Client: The site on this archaeal HIT domain-containing protein mixes greasy side chains with charged ones and exposed backbone. How does a helical minibinder cover the former while satisfying the latter?

The target is MTECTFCELIKRKANVLFENEKISLMLSPEPATPGHLIILPKKHATILEQVPDYTVKEMFIHANKASTALFETLGAQGTNILIQNGEPSGQRHNHVMLHIIPRFENDKLNLGWQPKKISEDEMSTVELKIKQETGAVGSFEKEKEKPIEITKPKEITKEDYRVKHLKRIP

The starting binder is QSEEERFARFFSGEDGYYQRIFEAIKAQYKLLLFMDNPDNTDKEEYERLKREAEEWREALARQ

Folding the sequences together gives this model.
Amino acid sequence: MTECTFCELIKRKANVLFENEKISLMLSPEPATPGHLIILPKKHATILEQVPDYTVKEMFIHANKASTALFETLGAQGTNILIQNGEPSGQRHNHVMLHIIPRFENDKLNLGWQPKKISEDEMSTVELKIKQETGAVGSFEKEKEKPIEITKPKEITKEDYRVKHLKRIP
Amino acid sequence: QSEEERFARFFSGEDGYYQRIFEAIKAQYKLLLFMDNPDNTDKEEYERLKREAEEWREALARQ
């Protein structure tokens, strides 16, 4: 008896397009866009670091091929291939999966982020530290600009929701 | 057909659209797997897989 929904889907072969000894490729039961595919290791693992290297290789080889199929079959205008490890990354299930998400113009899916800017002073400081660790030595120009205040993120309201009872899986 | 209409059909489950997408992707995937293996030299099987993938793709486009 398994408590994992996706282990059960693998066992029942629900919407499976391809499988072998190590992986299963299926249509996502919770799609972000039409044709959203997922690849899962058959042996239960919570995050990618728990998956043997040879299985990780298989997952990505088949993800690339699955992406090609999405372009050719659905006329996808792009694809996102991603893994979410841990709740803050958006992982919603305790079985790691490799997402292949077809993208369409105006599909309303937002996977982008707001880039943060780093001042030239901060960037120059990083460059100096990198050179020091590699043994490089050189004169650096003086800083020209005022420090740009990097504000803390605005305090975000907290939702006191208890997301299911599963704690981070060891 | 607009992307909004395609999305609505997919998520509503109307007319078996979800299943037709599944079958179309599966057919294309089988063809790609066949082509990717250099030991696959069966011309009849290649043509069969190619025809099946093309038929499903055309069916999706017509809606």
């Amino acid at each position: 008896m398994t408590e994992c929904t996706f282990c059960e889907l693998i066992k029942r072969k629900a919407n499976v397009l391809f499988e072998n000894e190590k992986i299963s490729l299926m249509l996502s039961p919770e799609p972000a866009t039409p044709g959203h595919l997922i690849i899962l290791p058959k042996k239960h693992a919570t995050i990618l670091e728990q998956v043997p290297d040879y299985t990780v290789k298989e997952m990505f080889i088949h993800a690339n091929k699955a992406s090609t199929a999405l372009f050719e079959t659905l006329g996808a205008q792009g694809t996102n291939i991603l893994i979410q490890n841990g709740e803050p990354s958006g992982q919603r299930h305790n079985h790691v999966m490799l997402h292949i998400i077809p993208r369409f113009e105006n599909d309303k899916l937002n996977l982008g982020w707001q880039p943060k800017k780093i001042s030239e002073d901060e960037m120059s400081t990083v460059e100096l530290k990198i050179k020091q660790e590699t043994g490089a030595v050189g004169s650096f120009e003086k800083e020209k600009e005022k420090p740009i205040e990097i504000t803390k993120p605005k305090e975000i309201t907290k939702e006191d929701y208890r997301v299911k009872h599963l704690k981070r899986i060891p | 057909q607009s992307e909004e209409e395609r999305f609505a059909r997919f998520f509503s489950g109307e007319d078996g659209y979800y299943q037709r997408i599944f079958e179309a992707i599966k057919a294309q995937y089988k063809l790609l797997l066949f082509m990717d293996n250099p030991d696959n030299t069966d011309k009849e099987e290649y043509e069969r897989l190619k025809r099946e993938a093309e038929e499903w793709r055309e069916a999706l486009a017509r809606q």

Consultant: All structures and binding outcomes here are computed, not measured. Each mutant is compared with the incumbent, the best design so far. Mutated residues are the binder's, and the partners they touch are the target's.

Client: Take Phe11 to Leu with Tyr29 to His. Phe11 rests on Pro31 and Thr33; Tyr29 lies against the target's Phe18, Leu25, Lys65 and Ala66 and hydrogen-bonds to His62. Would this mutant improve on the incumbent?

Consultant: No, it's a predicted setback. The binder shifts, Leu11 only grazes Asn15, and His29 loses the hydrogen bond. Either mutation could be responsible, since both reduce hydrophobic surface.

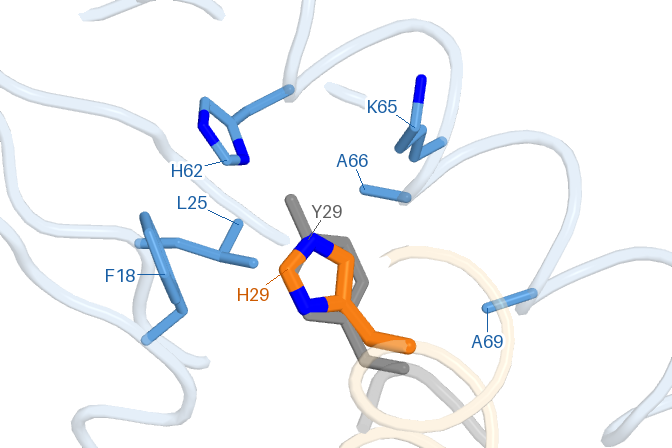
Tyr29 to His near Phe18, His62 and Lys65, with the old side chain gray, the new one orange and target residues blue. These views use one predicted model apiece and draw its polar contacts as dashes; the description keeps to bonds found in a majority of the models.

Client: Glu3 touches Phe104, and Arg57 touches Thr73. With Glu3 to Met and Arg57 to Gln, would binding suffer?

Consultant: No, it should hold steady. Both contacts persist, and Gln57 adds a hydrogen bond to Glu72's backbone. Neither original charge seems essential.

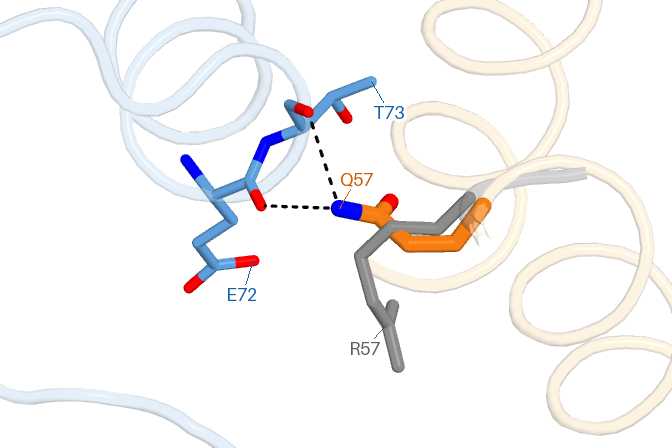
Arg57 to Gln beside target Glu72 and Thr73.

Client: Are Tyr18 to Phe and Leu32 to Met likely to hurt? Tyr18 meets Leu27, while Leu32 covers Lys65, Thr68 and Ala69.

Consultant: No, predicted binding stays the same. Both keep their partners, and the binder's Phe18 also reaches Asn15. These conservative changes apparently preserve the fit.

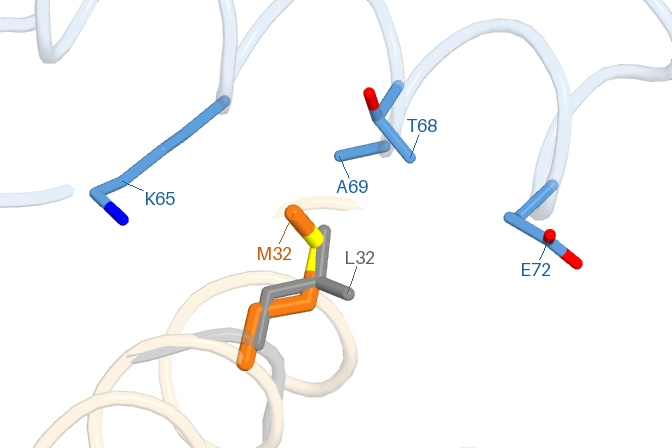
Leu32 to Met with target Lys65, Thr68 and Ala69.

Client: Phe22 spans Asn15, Val16, Leu17 and Leu27, and Asp36 forms a salt bridge with Lys65. Do Phe22 to Tyr and Asp36 to Ile leave binding intact?

Consultant: No, they impair it in the model. Tyr22 adds a hydrogen bond to Val16's backbone, but Ile36 merely touches Lys65, and the binder's Gln28 loses its bond to Glu72. The missing salt bridge is a plausible cause, though not an isolated one.

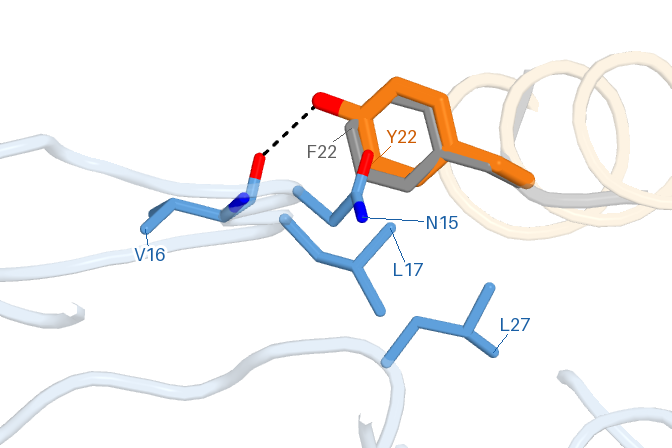
Phe22 to Tyr against target Asn15, Val16, Leu17 and Leu27.

Client: What's the verdict on Tyr29 to Met with Leu32 to Lys, where both old residues lean on the target helix around Lys65?

Consultant: Neutral, with predicted binding unchanged. Met29 gives up Phe18 and His62, and Lys32 gives up Ala69. Their long carbon chains may cover enough of the helix to compensate.

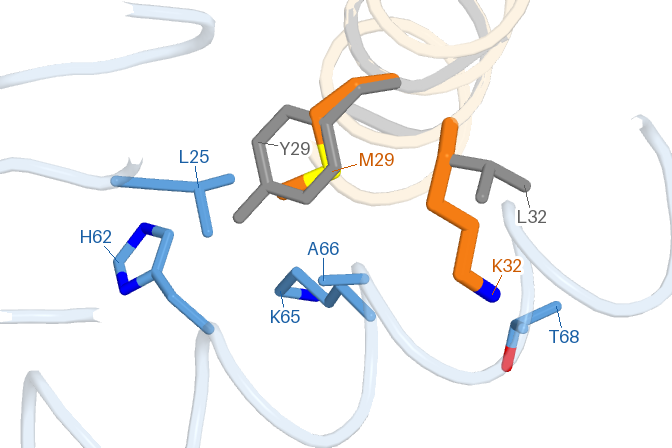
Tyr29 to Met and Leu32 to Lys near target Leu25, Lys65, Ala66 and Thr68.

Client: Arg6 hydrogen-bonds to Leu74's backbone, and Tyr29 to His62. Would Arg6 to Gln with Tyr29 to Phe be an improvement?

Consultant: No, the prediction is a lateral change. Gln6 just brushes Pro34 and Phe104, while Phe29 keeps the ring's packing. Both hydrogen bonds look dispensable.

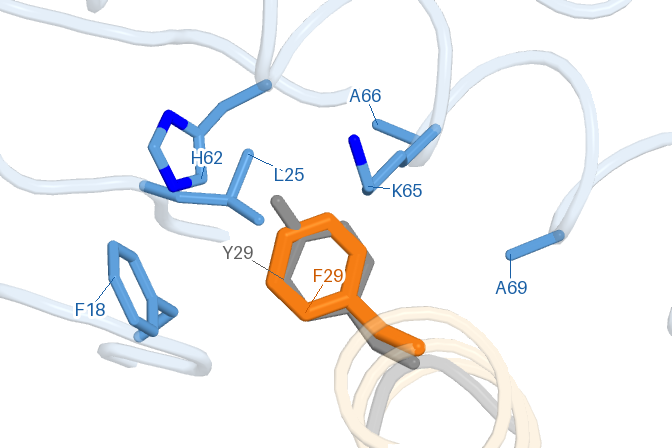
Tyr29 to Phe among target Phe18, Leu25, His62 and Lys65.

Client: Leu32 lies on the target helix, and Leu60 hardly reaches Thr73 and Leu74. Would binding suffer with Leu32 to Phe and Leu60 to Ile?

Consultant: No, it's expected to hold. Phe32 extends to Glu72 and Ile60 settles on Thr73, while the binder's Gln28 loses its bond to Glu72. Position 32 seems to have room to spare.

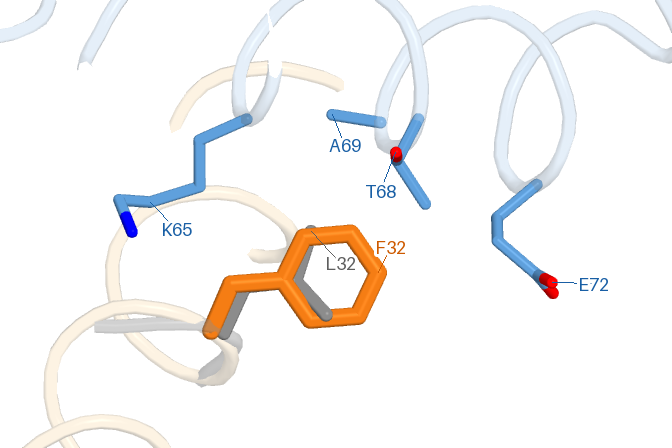
Leu32 to Phe along target Lys65, Thr68, Ala69 and Glu72.

Client: Might Glu3 to Ser and Leu33 to Arg hurt? Glu3 touches Phe104, and Leu33 touches Phe18 and Lys65.

Consultant: No, the modelled interaction is about the same. Ser3 bonds to the backbone of Glu105 and Asp107, and Arg33 keeps leucine's partners. New polar contacts may earn little because water already satisfies such groups.

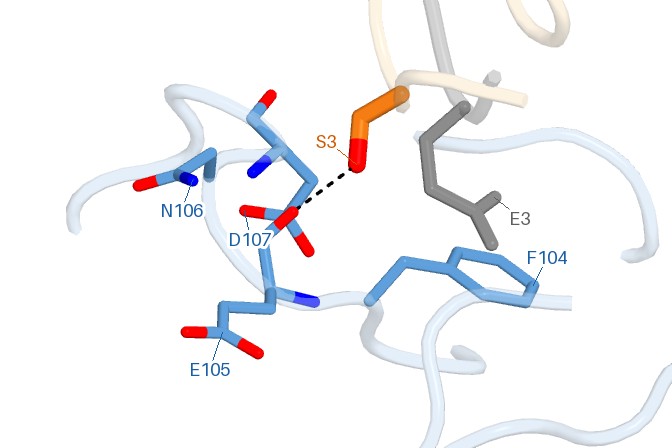
Glu3 to Ser by target Phe104, Glu105 and Asp107.

Client: Do Glu3 to Leu and Ile25 to Pro leave binding intact? Glu3 sits by Phe104, and Ile25 nestles among Leu17, Leu37, Leu70 and Thr73.

Consultant: No, predicted binding is far weaker. Leu3 moves to Asp107, and Pro25 touches only Leu70 and Leu74. Position 3 has tolerated other changes, so I suspect proline, which underfills the pocket and breaks a hydrogen bond within the binder's second helix.

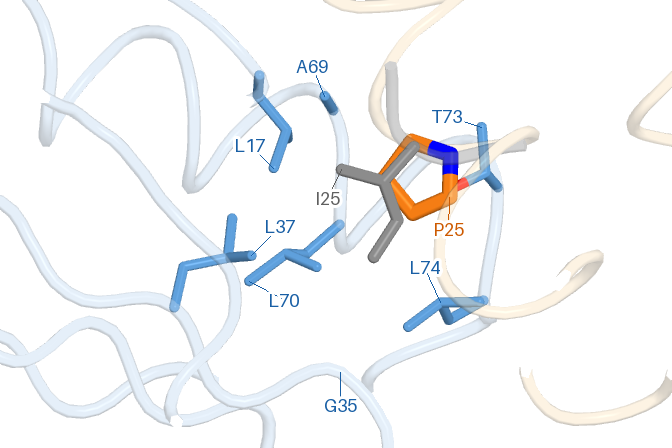
Ile25 to Pro amid target Leu17, Leu37, Leu70 and Leu74.

Client: And the verdict on Arg6 to Leu with Phe10 to Val? Arg6 bonds to Leu74's backbone, and Phe10 covers Pro31 and Pro34.

Consultant: Neutral in the prediction. Leu6 skims Pro29, and Val10 has no lasting partner. The contacts don't explain why that loss costs so little.

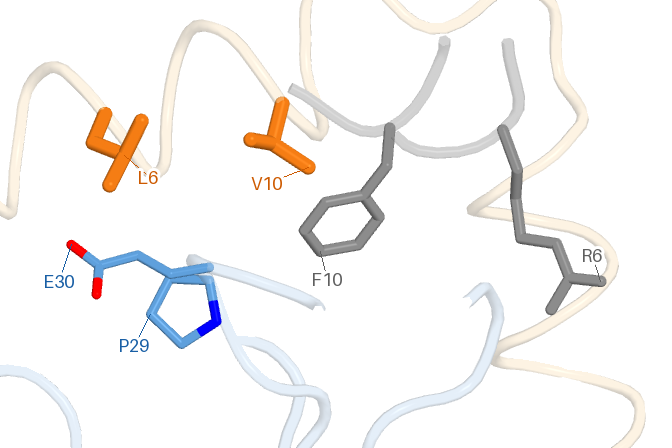
Phe10 to Val and Arg6 to Leu, with target Pro29 and Glu30.

Client: Tyr18 rests on Leu27, and Arg57 on Thr73. Would Tyr18 to Arg with Arg57 to Lys beat the incumbent?

Consultant: Yes, it's a predicted improvement, and this mutant becomes the incumbent. Arg18 scarcely touches Leu27, while Lys57 bonds to Glu72's backbone. Gln57 made that bond without benefit, so the contacts leave the gain unexplained.

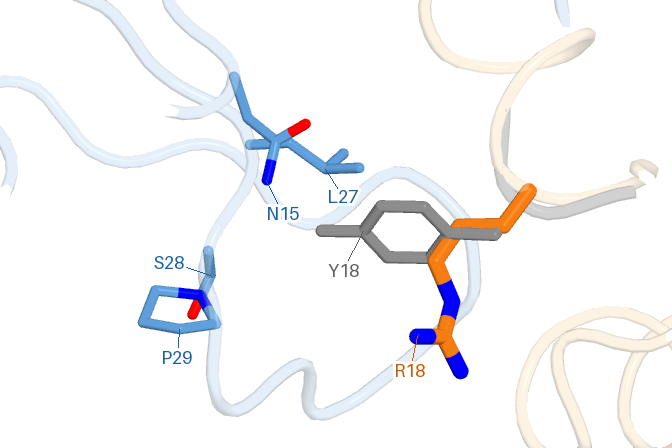
Tyr18 to Arg near target Asn15, Leu27 and Pro29.

Client: Would binding suffer with Tyr29 to His and Asp36 to Trp? Tyr29 bonds to His62, and Asp36 pairs with Lys65.

Consultant: Yes, it's expected to suffer. The binder shifts, His29 lacks the bond, and Trp36 trades the salt bridge for contact with Lys65, Lys152 and Pro153. Both may contribute. Since Phe and Met were tolerated at 29, histidine's polarity is a likelier problem than the missing bond.

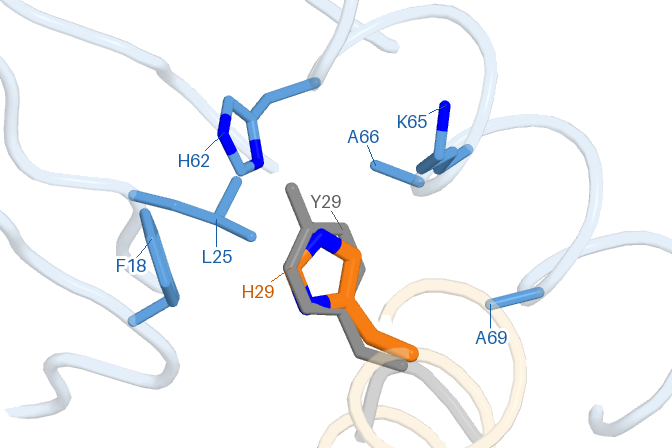
Tyr29 to His beside target Phe18, Leu25, His62 and Lys65.

Client: Phe7 touches Thr33, Pro34, Phe104 and Asp107, while Phe10 covers Pro31 and Pro34. Are Phe7 to Val and Phe10 to Tyr likely to hurt?

Consultant: No, predicted binding stays level. Val7 retains only Pro34, and Tyr10 adds Gly35. A loss and a gain could be cancelling, or both could be minor.

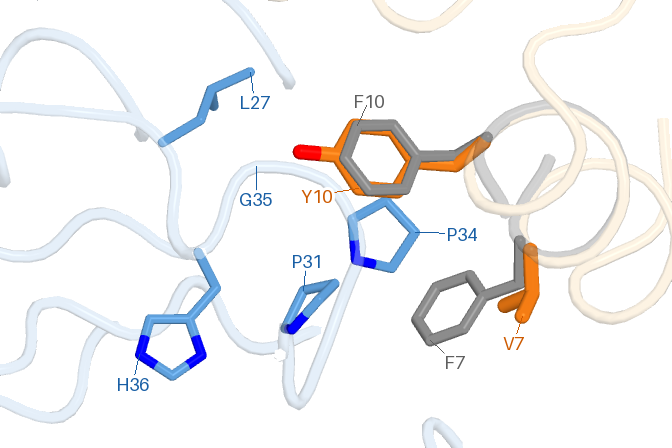
Phe10 to Tyr and Phe7 to Val near target Pro31, Pro34 and Gly35.

Client: Arg6 now only brushes Leu74, and Lys26 lies on Leu17. Do Arg6 to Thr and Lys26 to Arg leave binding intact?

Consultant: Yes, essentially untouched in the model. Thr6 has no consistent contact, and Arg26 still meets Leu17, probably using its carbon chain as lysine does.

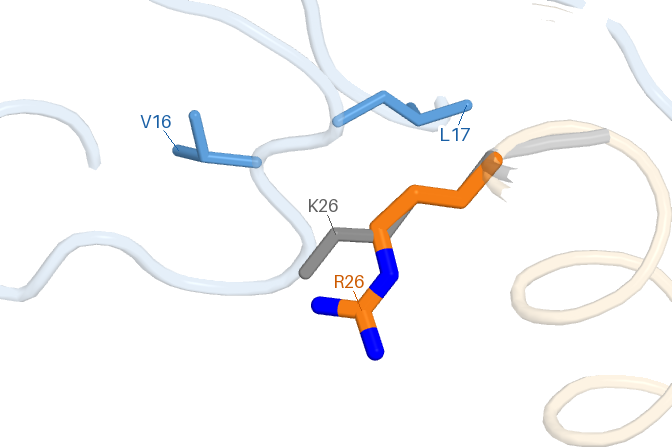
Lys26 to Arg beside target Val16 and Leu17.

Client: What's the verdict on Phe7 to Tyr with Ile25 to Tyr? Phe7 sits by Pro34 and Phe104, and Ile25 occupies the leucine-lined pocket.

Consultant: Unfavourable, with much weaker predicted binding. Tyr7 leaves Phe104 and bonds to Asp107's backbone. Tyr25 touches more residues and bonds to Gly35's backbone, but the binder's Lys26 loses Leu17. I suspect the ring crowds the pocket, though Tyr7 may share the blame.

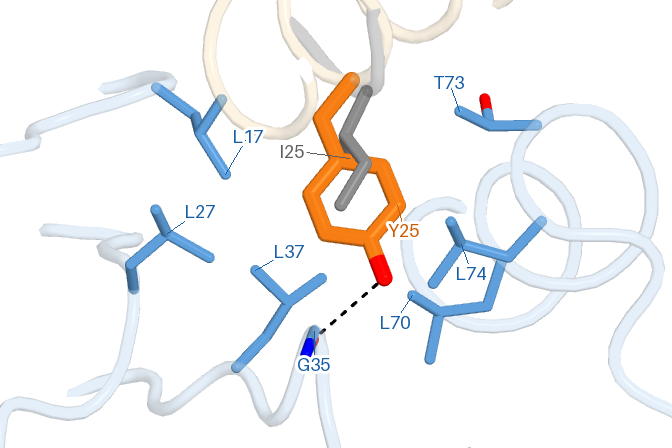
Ile25 to Tyr among target Leu17, Gly35, Leu37 and Leu70.

Client: Would Phe10 to Tyr with Ile25 to Leu be an improvement? Phe10 covers the two prolines, and Ile25 meets Leu17, Leu37, Leu70 and Thr73.

Consultant: Yes, predicted binding improves, and both mutations pass into the new incumbent. Tyr10 bonds to Gly35's backbone, and the binder's Leu25 turns toward Ala69, Leu70, Thr73 and Leu74. Leucine keeps the pocket greasy and favors helices more than isoleucine does, which may help, but neither mutation is tested alone.

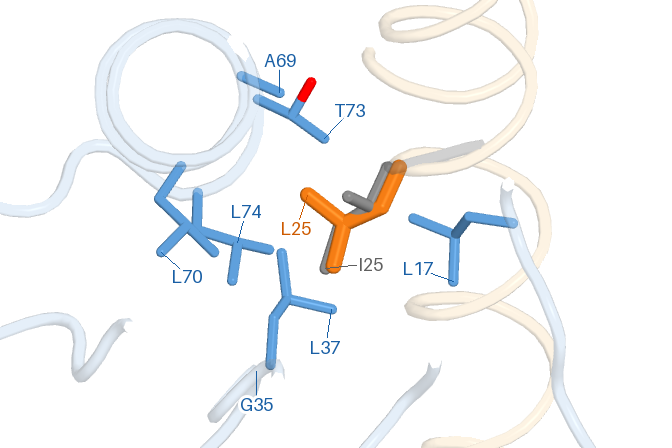
Ile25 to Leu with target Ala69, Leu70, Thr73 and Leu74.

Client: Leu33 touches Phe18 and Lys65, and Leu60 grazes Thr73 and Leu74. Would binding suffer with Leu33 to Ile and Leu60 to Tyr?

Consultant: No, it should hold steady. Ile33 keeps both partners, while Tyr60 lies against Thr73 and Leu74 and bonds to Thr73's backbone. Extra contact here apparently adds little.

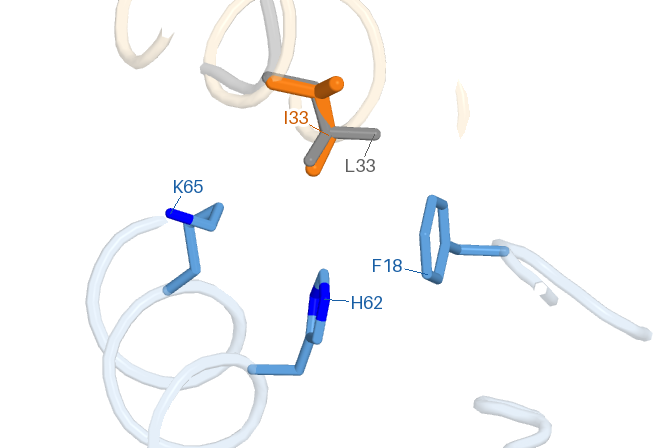
Leu33 to Ile near target Phe18, His62 and Lys65.

Client: Could Ile21 to Leu and Gln28 to Arg hurt? Ile21 meets Leu74, while Gln28 touches Ala69 and bonds to Glu72.

Consultant: No, the computed interaction is much the same. Leu21 adds Pro34 and Arg28 forms a salt bridge with Glu72, but the binder's Tyr10 loses its hold on Gly35. These changes may offset each other.

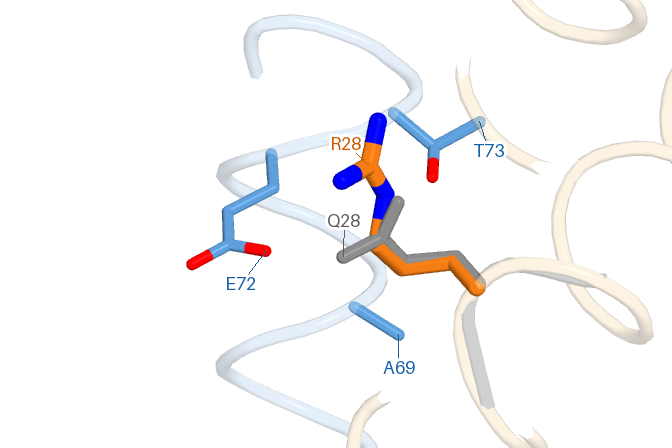
Gln28 to Arg beside target Ala69, Glu72 and Thr73.

Client: Do Phe22 to Thr and Leu32 to Ile leave binding intact? Phe22 spans Asn15 through Leu17 plus Leu27, and Leu32 covers Lys65, Thr68 and Ala69.

Consultant: No, they're predicted to impair it. Thr22 reaches only Asn15, whereas Ile32 keeps its partners. Given the tolerance at 32, losing the ring at 22 is the likelier cause.

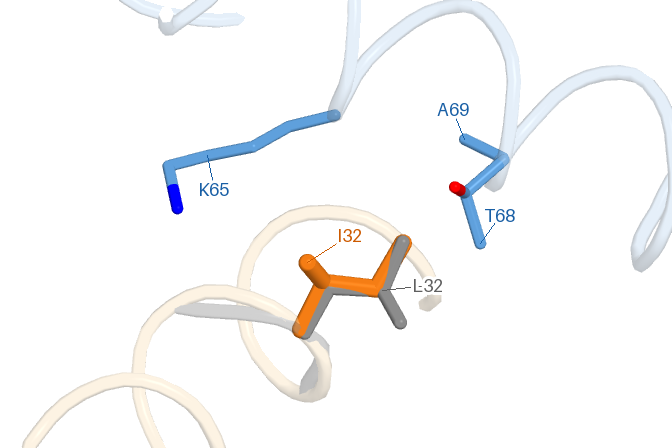
Leu32 to Ile against target Lys65, Thr68 and Ala69.

Client: Which design comes out best?

Consultant: The one carrying Phe10 to Tyr, Tyr18 to Arg, Ile25 to Leu and Arg57 to Lys. Its predicted binding is far better than the starting design's, and its interface is modelled with confidence.

Its sequence is QSEEERFARYFSGEDGYRQRIFEALKAQYKLLLFMDNPDNTDKEEYERLKREAEEWKEALARQ

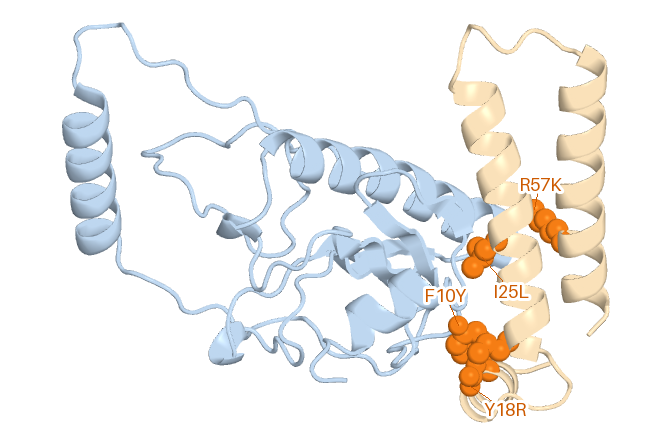
The final complex, with the target pale blue, the binder pale orange and the changed side chains as orange spheres.

Client: So what does this target want from a binder?

Consultant: The predictions favor a hydrophobic face on the binder's second helix. That means a medium aliphatic residue at 25 against the target's Leu70 and Leu74, phenylalanine at 22 over Leu17 and Leu27, and Tyr, Phe or Met at 29 near Ala66. They also favor keeping Asp36 opposite Lys65, since both mutants lacking it fare worse.

On the binder's first helix, the best design lays aromatic rings at 7, 10 and 11 over the target's Pro31 to Pro34 loop, though 7 and 10 can shrink. It also has Arg18 and Lys57, which help as a pair. Binder positions 3, 6, 32, 33 and 60 look permissive.

Avoid proline or tyrosine at 25, histidine at 29 and a small polar residue at 22, remembering that each is judged alongside a second mutation. Extra hydrogen bonds alone are no reliable route to better predicted binding.